Changing a nanobody against a phytochelatin synthase family protein

The target is a phytochelatin synthase family protein from Nostocales, possibly a single domain of it.

Target sequence: MSIRVEHFDKPSMTLEAFTREVEAAVCDENDVHILNFNTRIAHENPSLEGGHFSLLADYEPETQEITIADTNPKRYTRFWKCPIGRIYAACVDKDSSSNRSRGMIVLRRKEKVNLAGNGVVHPAEIALNALHSE

Starting nanobody: QVQLVESGGGLVQPGGRLRLSCAASGFTGGIRKTQWYRQSPGTERELVAAIFRKGGIPDYGDSVKGRFTISRDNAKTTVYLEMNSLKPEDTATYYCSAIEGPTEYWGRGTQVTVSS

Folding the sequences together gives this model.
Amino acid sequence: MSIRVEHFDKPSMTLEAFTREVEAAVCDENDVHILNFNTRIAHENPSLEGGHFSLLADYEPETQEITIADTNPKRYTRFWKCPIGRIYAACVDKDSSSNRSRGMIVLRRKEKVNLAGNGVVHPAEIALNALHSE
Amino acid sequence: QVQLVESGGGLVQPGGRLRLSCAASGFTGGIRKTQWYRQSPGTERELVAAIFRKGGIPDYGDSVKGRFTISRDNAKTTVYLEMNSLKPEDTATYYCSAIEGPTEYWGRGTQVTVSS
Repeated sequence: MSIRVEHFDKPSMTLEAFTREVEAAVCDENDVHILNFNTRIAHENPSLEGGHFSLLADYEPETQEITIADTNPKRYTRFWKCPIGRIYAACVDKDSSSNRSRGMIVLRRKEKVNLAGNGVVHPAEIALNALHSE
Repeated sequence: QVQLVESGGGLVQPGGRLRLSCAASGFTGGIRKTQWYRQSPGTERELVAAIFRKGGIPDYGDSVKGRFTISRDNAKTTVYLEMNSLKPEDTATYYCSAIEGPTEYWGRGTQVTVSS
């Protein structure tokens, strides 16, 4: 499995570049895109706190809405929608603990594995378990 | 020509199990999301479960969490709904829906009846 970490503080990571990646990503069954964003910006709610990790689930180009999956093995999956520009701004936001922008993590399985056995585990569940346990 | 065909419905006793299938054909682009809805007479359709193409992420309605499982085959042409611990309240017509681009497509439905 390969890991790519993208902070949104470099010039090449524009809204346009992020949008192109999201459009390609939602057609890919194997990659997992984990978004790291400021919740206050994403939800337009100043009472919320801090950063959060969630999965990219879908994107609708005609409405420019991104669907975020807040999958957690210790709680129920929650889905919500947001304009892609707002999520981008929430990912650009600086993380005070790292002194870098937030961004995203891309996990890709390097080798296709036959999952026809019992206990099939989806890549998204593996990624969320890893993120939650840190 | 786009087609969704549901199968696997039937009559089952409370506590029983069924497996519904939704076979998709004729789609030329990528299906982004496949869904199961159900409807009882006199009610609105309710989301039962969905599976996103991205990462195979599942979603479930509150009334079926822990009892139903949505999955997709390796060829990605058939989506399943495994229904366990069935209750009389699960009696409904179950519809498969698929989203390709901006368009939502529907099957004709399959009947599930849970009765002693």

The site spans the target's helix end at Ala25 to Cys27, the loop with Glu29, strand residues Leu55 to Glu60 and Phe79, and neighboring loops. Numbering runs sequentially along each chain, without an antibody scheme. All structures and outcomes here are computed predictions, untested by experiment.

Each design alters the nanobody and is compared with the working design, the best so far, which at first is the starting sequence.

Problem 1. What follows from changing Arg32 to Thr in CDR1 and Lys54 to Gln in CDR2? Solution. The pair is predicted to impair binding severely, leaving no reliable pose. Arg32 forms salt bridges with the target's Asp58 and Glu60, which short, neutral threonine cannot reproduce. Lys54 hydrogen-bonds to the target's His33 and the backbone of Ala25 and Asp31. Either change could be responsible.

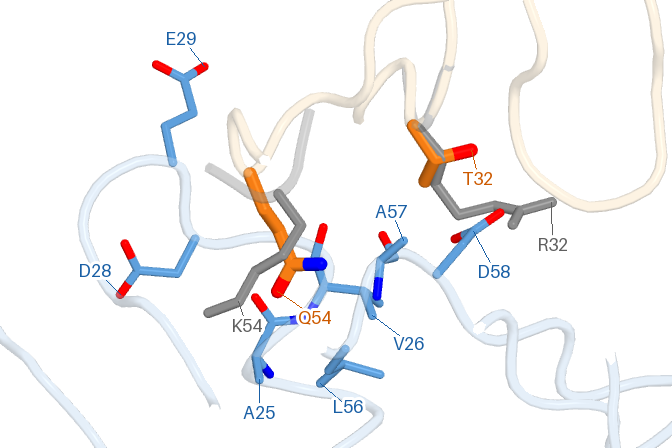
Arg32 to Thr and Lys54 to Gln, overlaid on the earlier pose, with old side chains gray, new ones orange and target residues, including Ala25 and Asp58, blue. In every panel, a dashed line is a polar contact in that particular model; the discussion ignores those that don't recur across predictions.

Problem 2. How do Lys54 to Trp and Gly55 to Asn, both in CDR2, fare? Solution. A large reduction in affinity is expected, and no trustworthy pose emerges. Lys54 lies against the target's Ala25, Val26, Leu56 and Ala57, while Gly55 only skims the surface. A rigid indole may not fit where flexible lysine does.

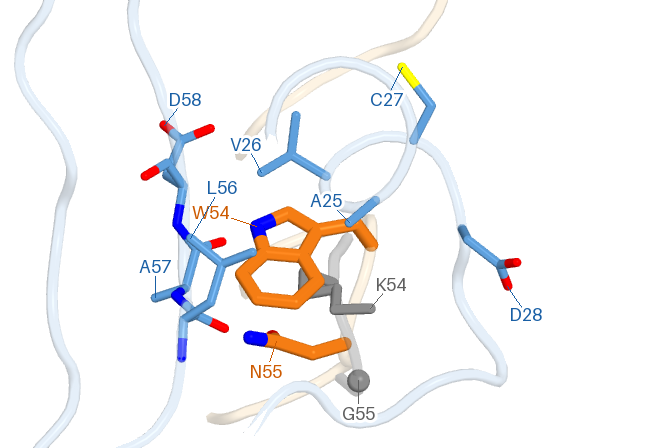
Lys54 to Trp and Gly55 to Asn, overlaid on the earlier pose, near the target's Ala25, Val26 and Leu56.

Problem 3. What happens with Gly30 to Pro in CDR1 and Gly55 to Ala? Solution. This design is expected to enhance affinity and becomes the working design. Pro30 rests on the target's Cys27, where glycine had no lasting contact, and Ala55 remains peripheral. The pose shifts, and the binder's Ile57 leaves the target's Ala69. Replacing two flexible glycines may steady the loops.

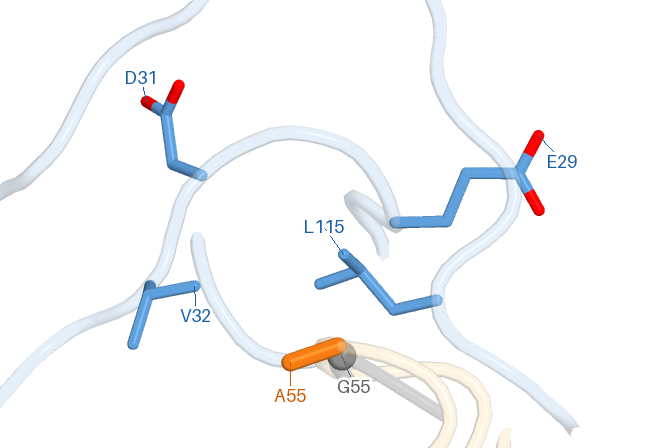
Gly55 to Ala beside the target's Glu29, Asp31, Val32 and Leu115.

Problem 4. What do Phe52 to Leu and Arg53 to Pro do in CDR2? Solution. They are predicted to impair binding greatly. Leu52 keeps phenylalanine's target partners, Ala57, Asp58 and Phe79. Pro53 touches the target's Glu29 but loses arginine's packing and backbone hydrogen bond at Cys27, and the pose moves. Proline may also distort the loop.

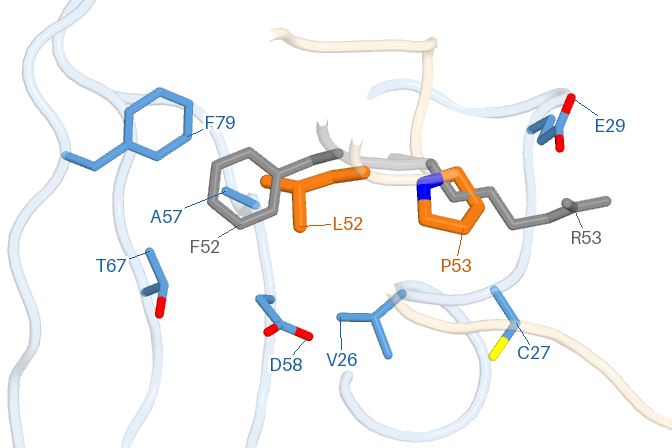
Phe52 to Leu and Arg53 to Pro near the target's Cys27, Glu29, Ala57 and Phe79.

Problem 5. What comes of Arg32 to His, with Ile51 to Met in CDR2? Solution. Affinity is expected to fall sharply. His32 only grazes the target's Cys27 and Asp58, and both of arginine's salt bridges disappear. Position 51 has no consistent contact either way, so the likelier cause is histidine, shorter and mostly uncharged, facing an acidic patch.

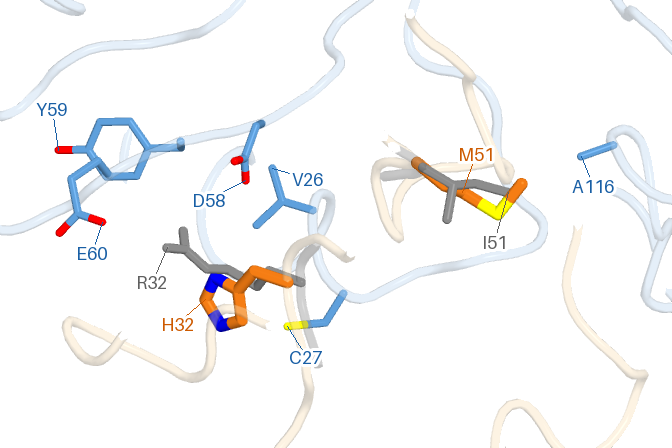
Arg32 to His and Ile51 to Met, with the target's Cys27, Asp58 and Glu60.

Problem 6. How does CDR2 respond to Lys54 to Tyr and Gly56 to Tyr? Solution. The design is predicted to impair binding markedly. Tyr54 retains most of lysine's contacts and adds the target's Val32, while Tyr56 newly reaches the target's Leu115 and His122. However, the pose shifts and the binder's Arg53 stops packing against the target's Cys27. The rings may gain their contacts by displacing the loop.

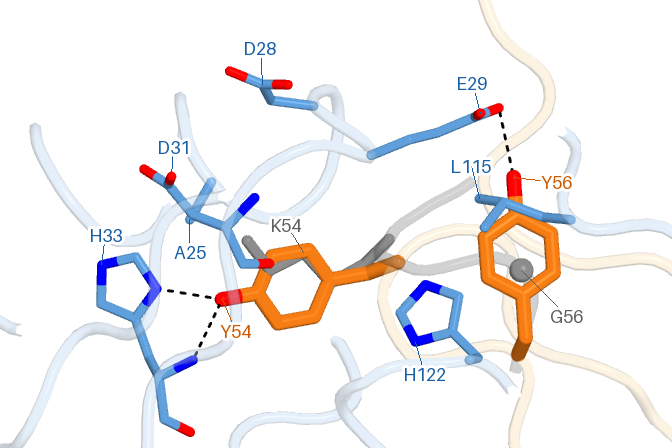
Lys54 to Tyr and Gly56 to Tyr near the target's Asp31, His33, Leu115 and His122.

Problem 7. What results from Arg32 to Gly and Arg53 to Asn? Solution. A steep reduction in affinity is expected, with no dependable pose. The changes remove the residues that engage the target's Asp58, Glu60 and Cys27. Losing two positive charges beside an acidic surface is a plausible cause.

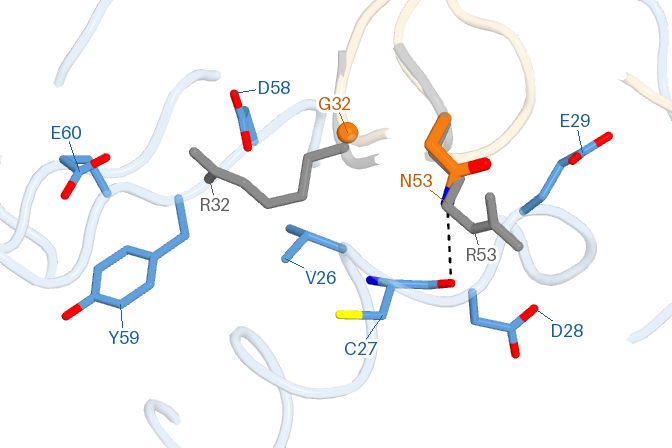
Arg32 to Gly and Arg53 to Asn, with the target's Cys27, Glu29, Asp58 and Glu60.

Problem 8. What about Arg32 to Tyr with Lys54 to His? Solution. These changes are predicted to impair binding heavily, and the placement becomes uncertain. Tyrosine cannot replace arginine's salt bridges to the target's Asp58 and Glu60, and histidine brings a ring to lysine's place beside the target's Ala25. Their effects cannot be separated.

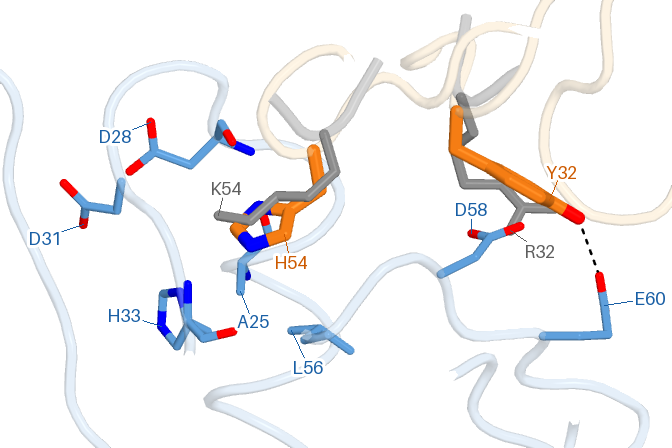
Arg32 to Tyr and Lys54 to His near the target's Ala25, His33, Asp58 and Glu60.

Problem 9. How do Ile57 to Leu and Pro58 to Leu in CDR2 compare? Solution. They are predicted to improve binding, and both enter the working design. Leu57 keeps isoleucine's contacts with the target's Leu55, Ala57 and Phe79 and regains Ala69, suggesting a better fit to this hydrophobic patch. Leu58, like proline, makes only light contact. The binder's Lys33 also gains a salt bridge to the target's Asp58.

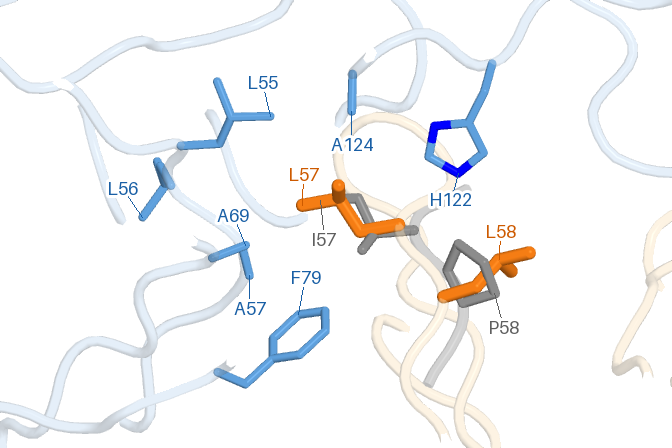
Ile57 to Leu and Pro58 to Leu, with the target's Leu55, Ala57, Ala69 and Phe79.

Problem 10. What is the effect of Phe52 to Arg and Ala55 to Ser? Solution. The pair is expected to reduce affinity substantially. Arg52 merely brushes the target's Ala57, Asp58, Thr67 and Phe79, where phenylalanine sat snugly, and Ser55 stays marginal. The pose shifts, breaking framework contacts with the target's Tyr76. A charged chain probably suits this largely nonpolar spot poorly.

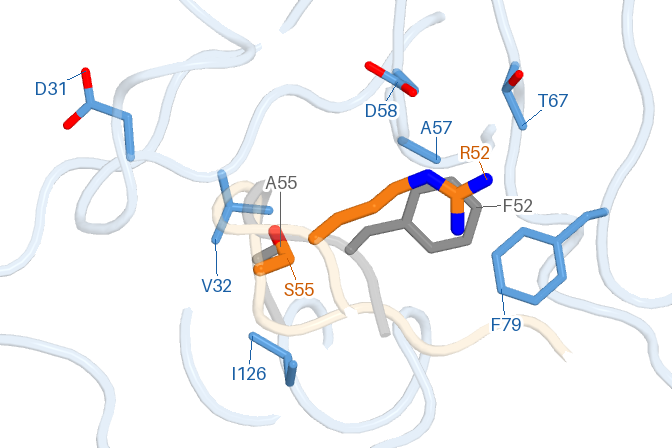
Phe52 to Arg and Ala55 to Ser near the target's Val32, Ala57, Asp58 and Phe79.

Problem 11. Where do Arg32 to Phe and Phe52 to Tyr lead? Solution. Affinity is expected to drop drastically, and no credible pose is found. Phe32 can supply neither arginine's salt bridges nor its hydrogen bond to the backbone of the target's Tyr59. Tyr52 only adds a hydroxyl to the ring facing the target's Phe79, making position 32 the stronger suspect.

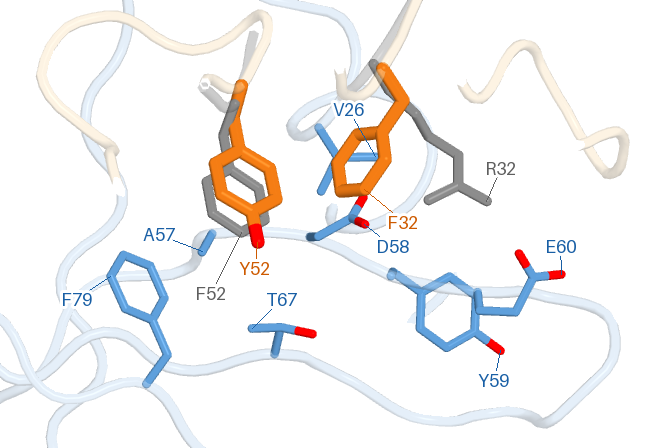
Arg32 to Phe and Phe52 to Tyr, overlaid on the earlier pose, near the target's Asp58, Glu60 and Phe79.

Problem 12. What do Pro30 to Leu and Ala55 to Val produce? Solution. Predicted binding is essentially unchanged, and the working design stays. Leu30 loosens proline's contact with the target's Cys27, while Val55 settles against the target's Val32 and Leu115, which alanine only skims. The loss and gain may cancel.

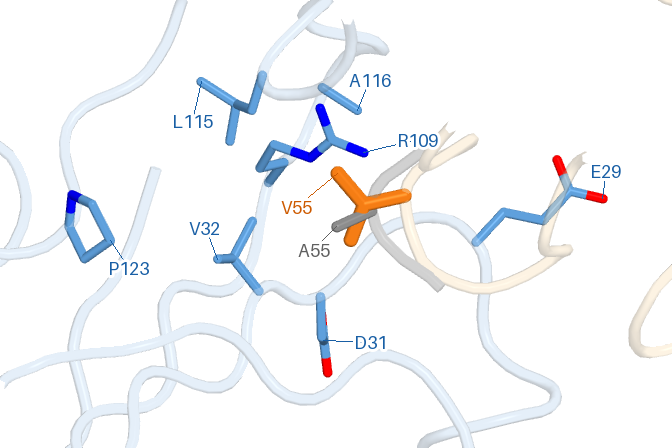
Ala55 to Val beside the target's Val32 and Leu115.

Problem 13. How does Phe52 to Tyr fare alongside Leu57 to Phe? Solution. This combination is predicted to impair binding. Tyr52 keeps its main contacts but loses the target's Thr67. Phe57 keeps all of leucine's and adds the target's Pro123. The contacts do not clearly explain the decline, though the larger ring at 57 may crowd the patch.

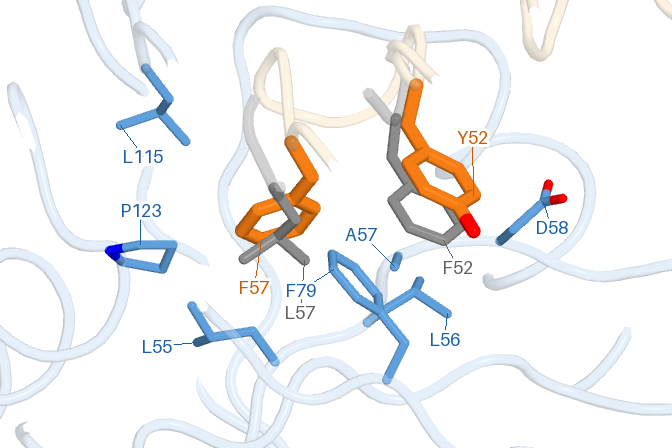
Phe52 to Tyr and Leu57 to Phe near the target's Leu55, Ala57, Phe79 and Pro123.

Problem 14. What follows from Phe52 to Val and Leu57 to Lys? Solution. The changes are expected to reduce affinity greatly, with no settled pose. Both original residues cover the target's Ala57 and Phe79. Valine offers less surface and lysine brings a charge, so the hydrophobic center probably comes apart.

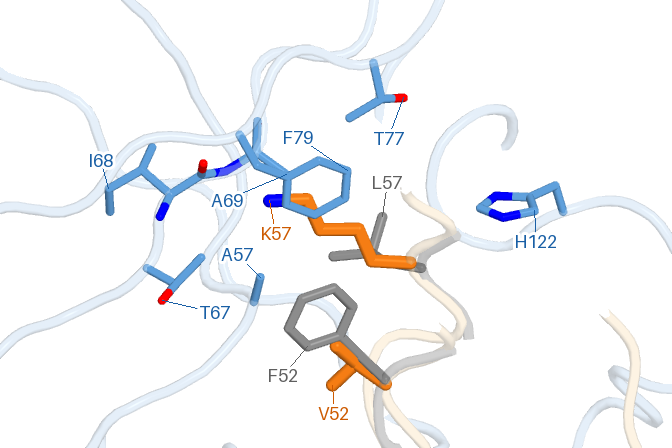
Phe52 to Val and Leu57 to Lys, overlaid on the earlier pose, near the target's Ala57, Ala69 and Phe79.

Problem 15. What happens with Lys54 to Ala, plus Pro102 to Thr in CDR3? Solution. The design is expected to enhance affinity, and both changes carry forward. Ala54 gives up all of lysine's hydrogen bonds and touches only the target's Ala57. Thr102 adds the target's Pro61 to proline's contact with Glu62. The binder's Arg32 and Ala55 now lean on the target's Val26 and Val32, respectively. Lysine's bonds are thus dispensable, and a small residue may let its neighbors settle closer.

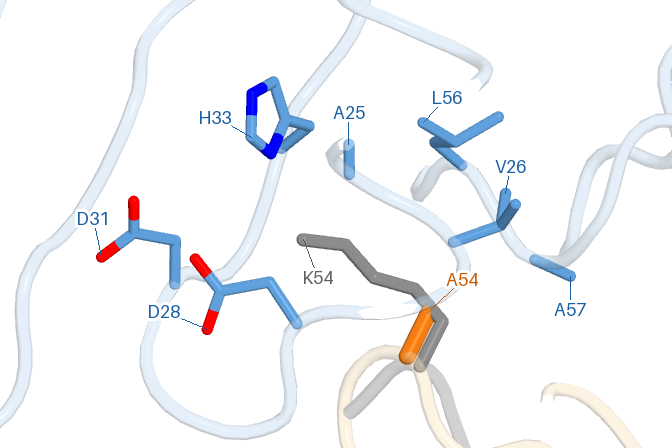
Lys54 to Ala near the target's Ala25, Val26, His33 and Ala57.

Problem 16. What do Arg53 to His and Ala54 to Tyr bring? Solution. They are predicted to impair binding badly. His53 loses arginine's contact with the target's Cys27 and its salt bridge to Glu29. Tyr54 touches more than alanine does and hydrogen-bonds to the target's His33, but the pose shifts and the binder's Ala55 and Leu57 each lose a contact. Both lost charge and added bulk may contribute.

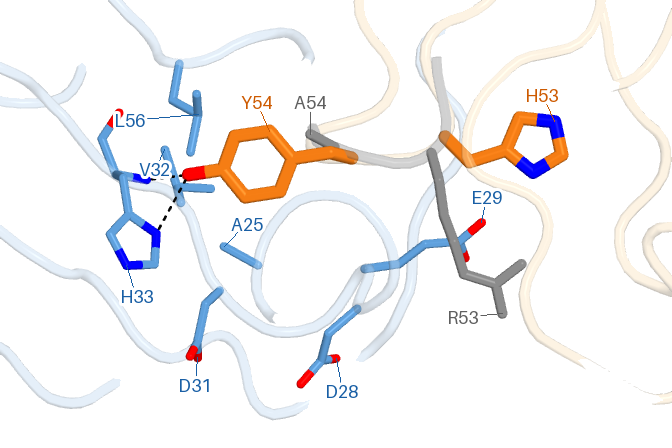
Arg53 to His and Ala54 to Tyr near the target's Ala25, Glu29 and His33.

Problem 17. What is the result of Phe52 to Tyr with Thr102 to Gly? Solution. Expected affinity stays about level, and the working design is retained. Tyr52 meets the same target residues as phenylalanine, while Gly102 lets go of the target's Pro61 and Glu62. Tyrosine seems tolerated, pointing to the accompanying changes in designs 11 and 13, and the CDR3 contact appears minor.

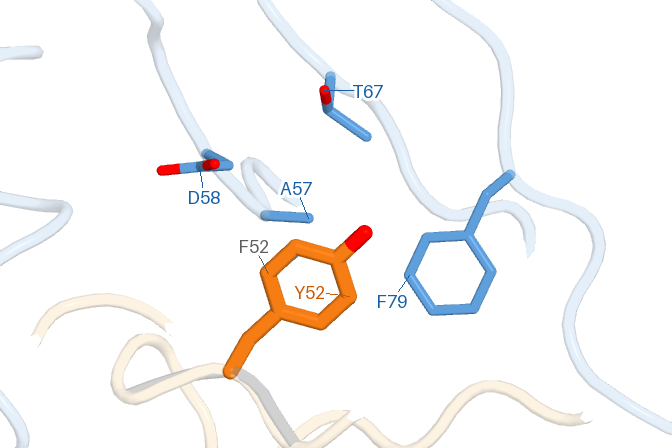
Phe52 to Tyr beside the target's Ala57, Asp58, Thr67 and Phe79.

Design 15 is the best overall, with a confidently modelled interface and much better predicted binding than the start. It carries Gly30 to Pro, Lys54 to Ala, Gly55 to Ala, Ile57 to Leu, Pro58 to Leu and Pro102 to Thr.

Final nanobody: QVQLVESGGGLVQPGGRLRLSCAASGFTGPIRKTQWYRQSPGTERELVAAIFRAAGLLDYGDSVKGRFTISRDNAKTTVYLEMNSLKPEDTATYYCSAIEGTTEYWGRGTQVTVSS

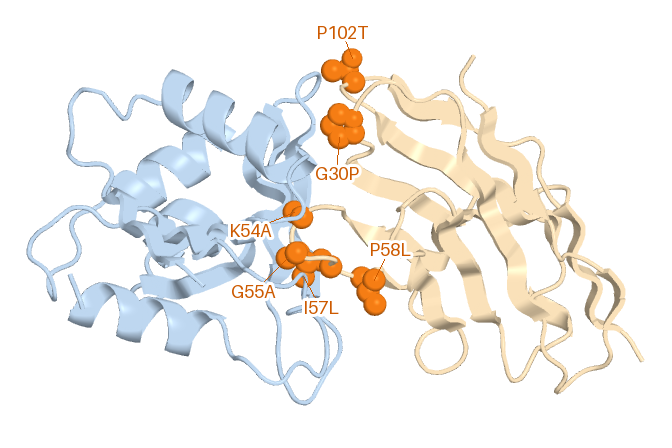
The final complex, with the target pale blue, the binder pale orange and side chains that differ from the start as orange spheres.

The predictions favor positive charges around a hydrophobic center. On the binder, Arg32 pairs with the target's Asp58 and Glu60, supported by Lys33 at Asp58, and Arg53 meets the target's Cys27 and Glu29. The center calls for an aromatic ring at binder position 52 and leucine at 57, covering the target's Ala57 and Phe79. Alanine suits 54, alanine or valine suits 55, and proline at 30 touches the target's Cys27, while 102 seems permissive. Changes come in pairs throughout, so these preferences are inferences. The predictions argue against replacing either arginine, putting a charge at 52 or 57, or placing a ring at 54 or 57, even when it adds contacts.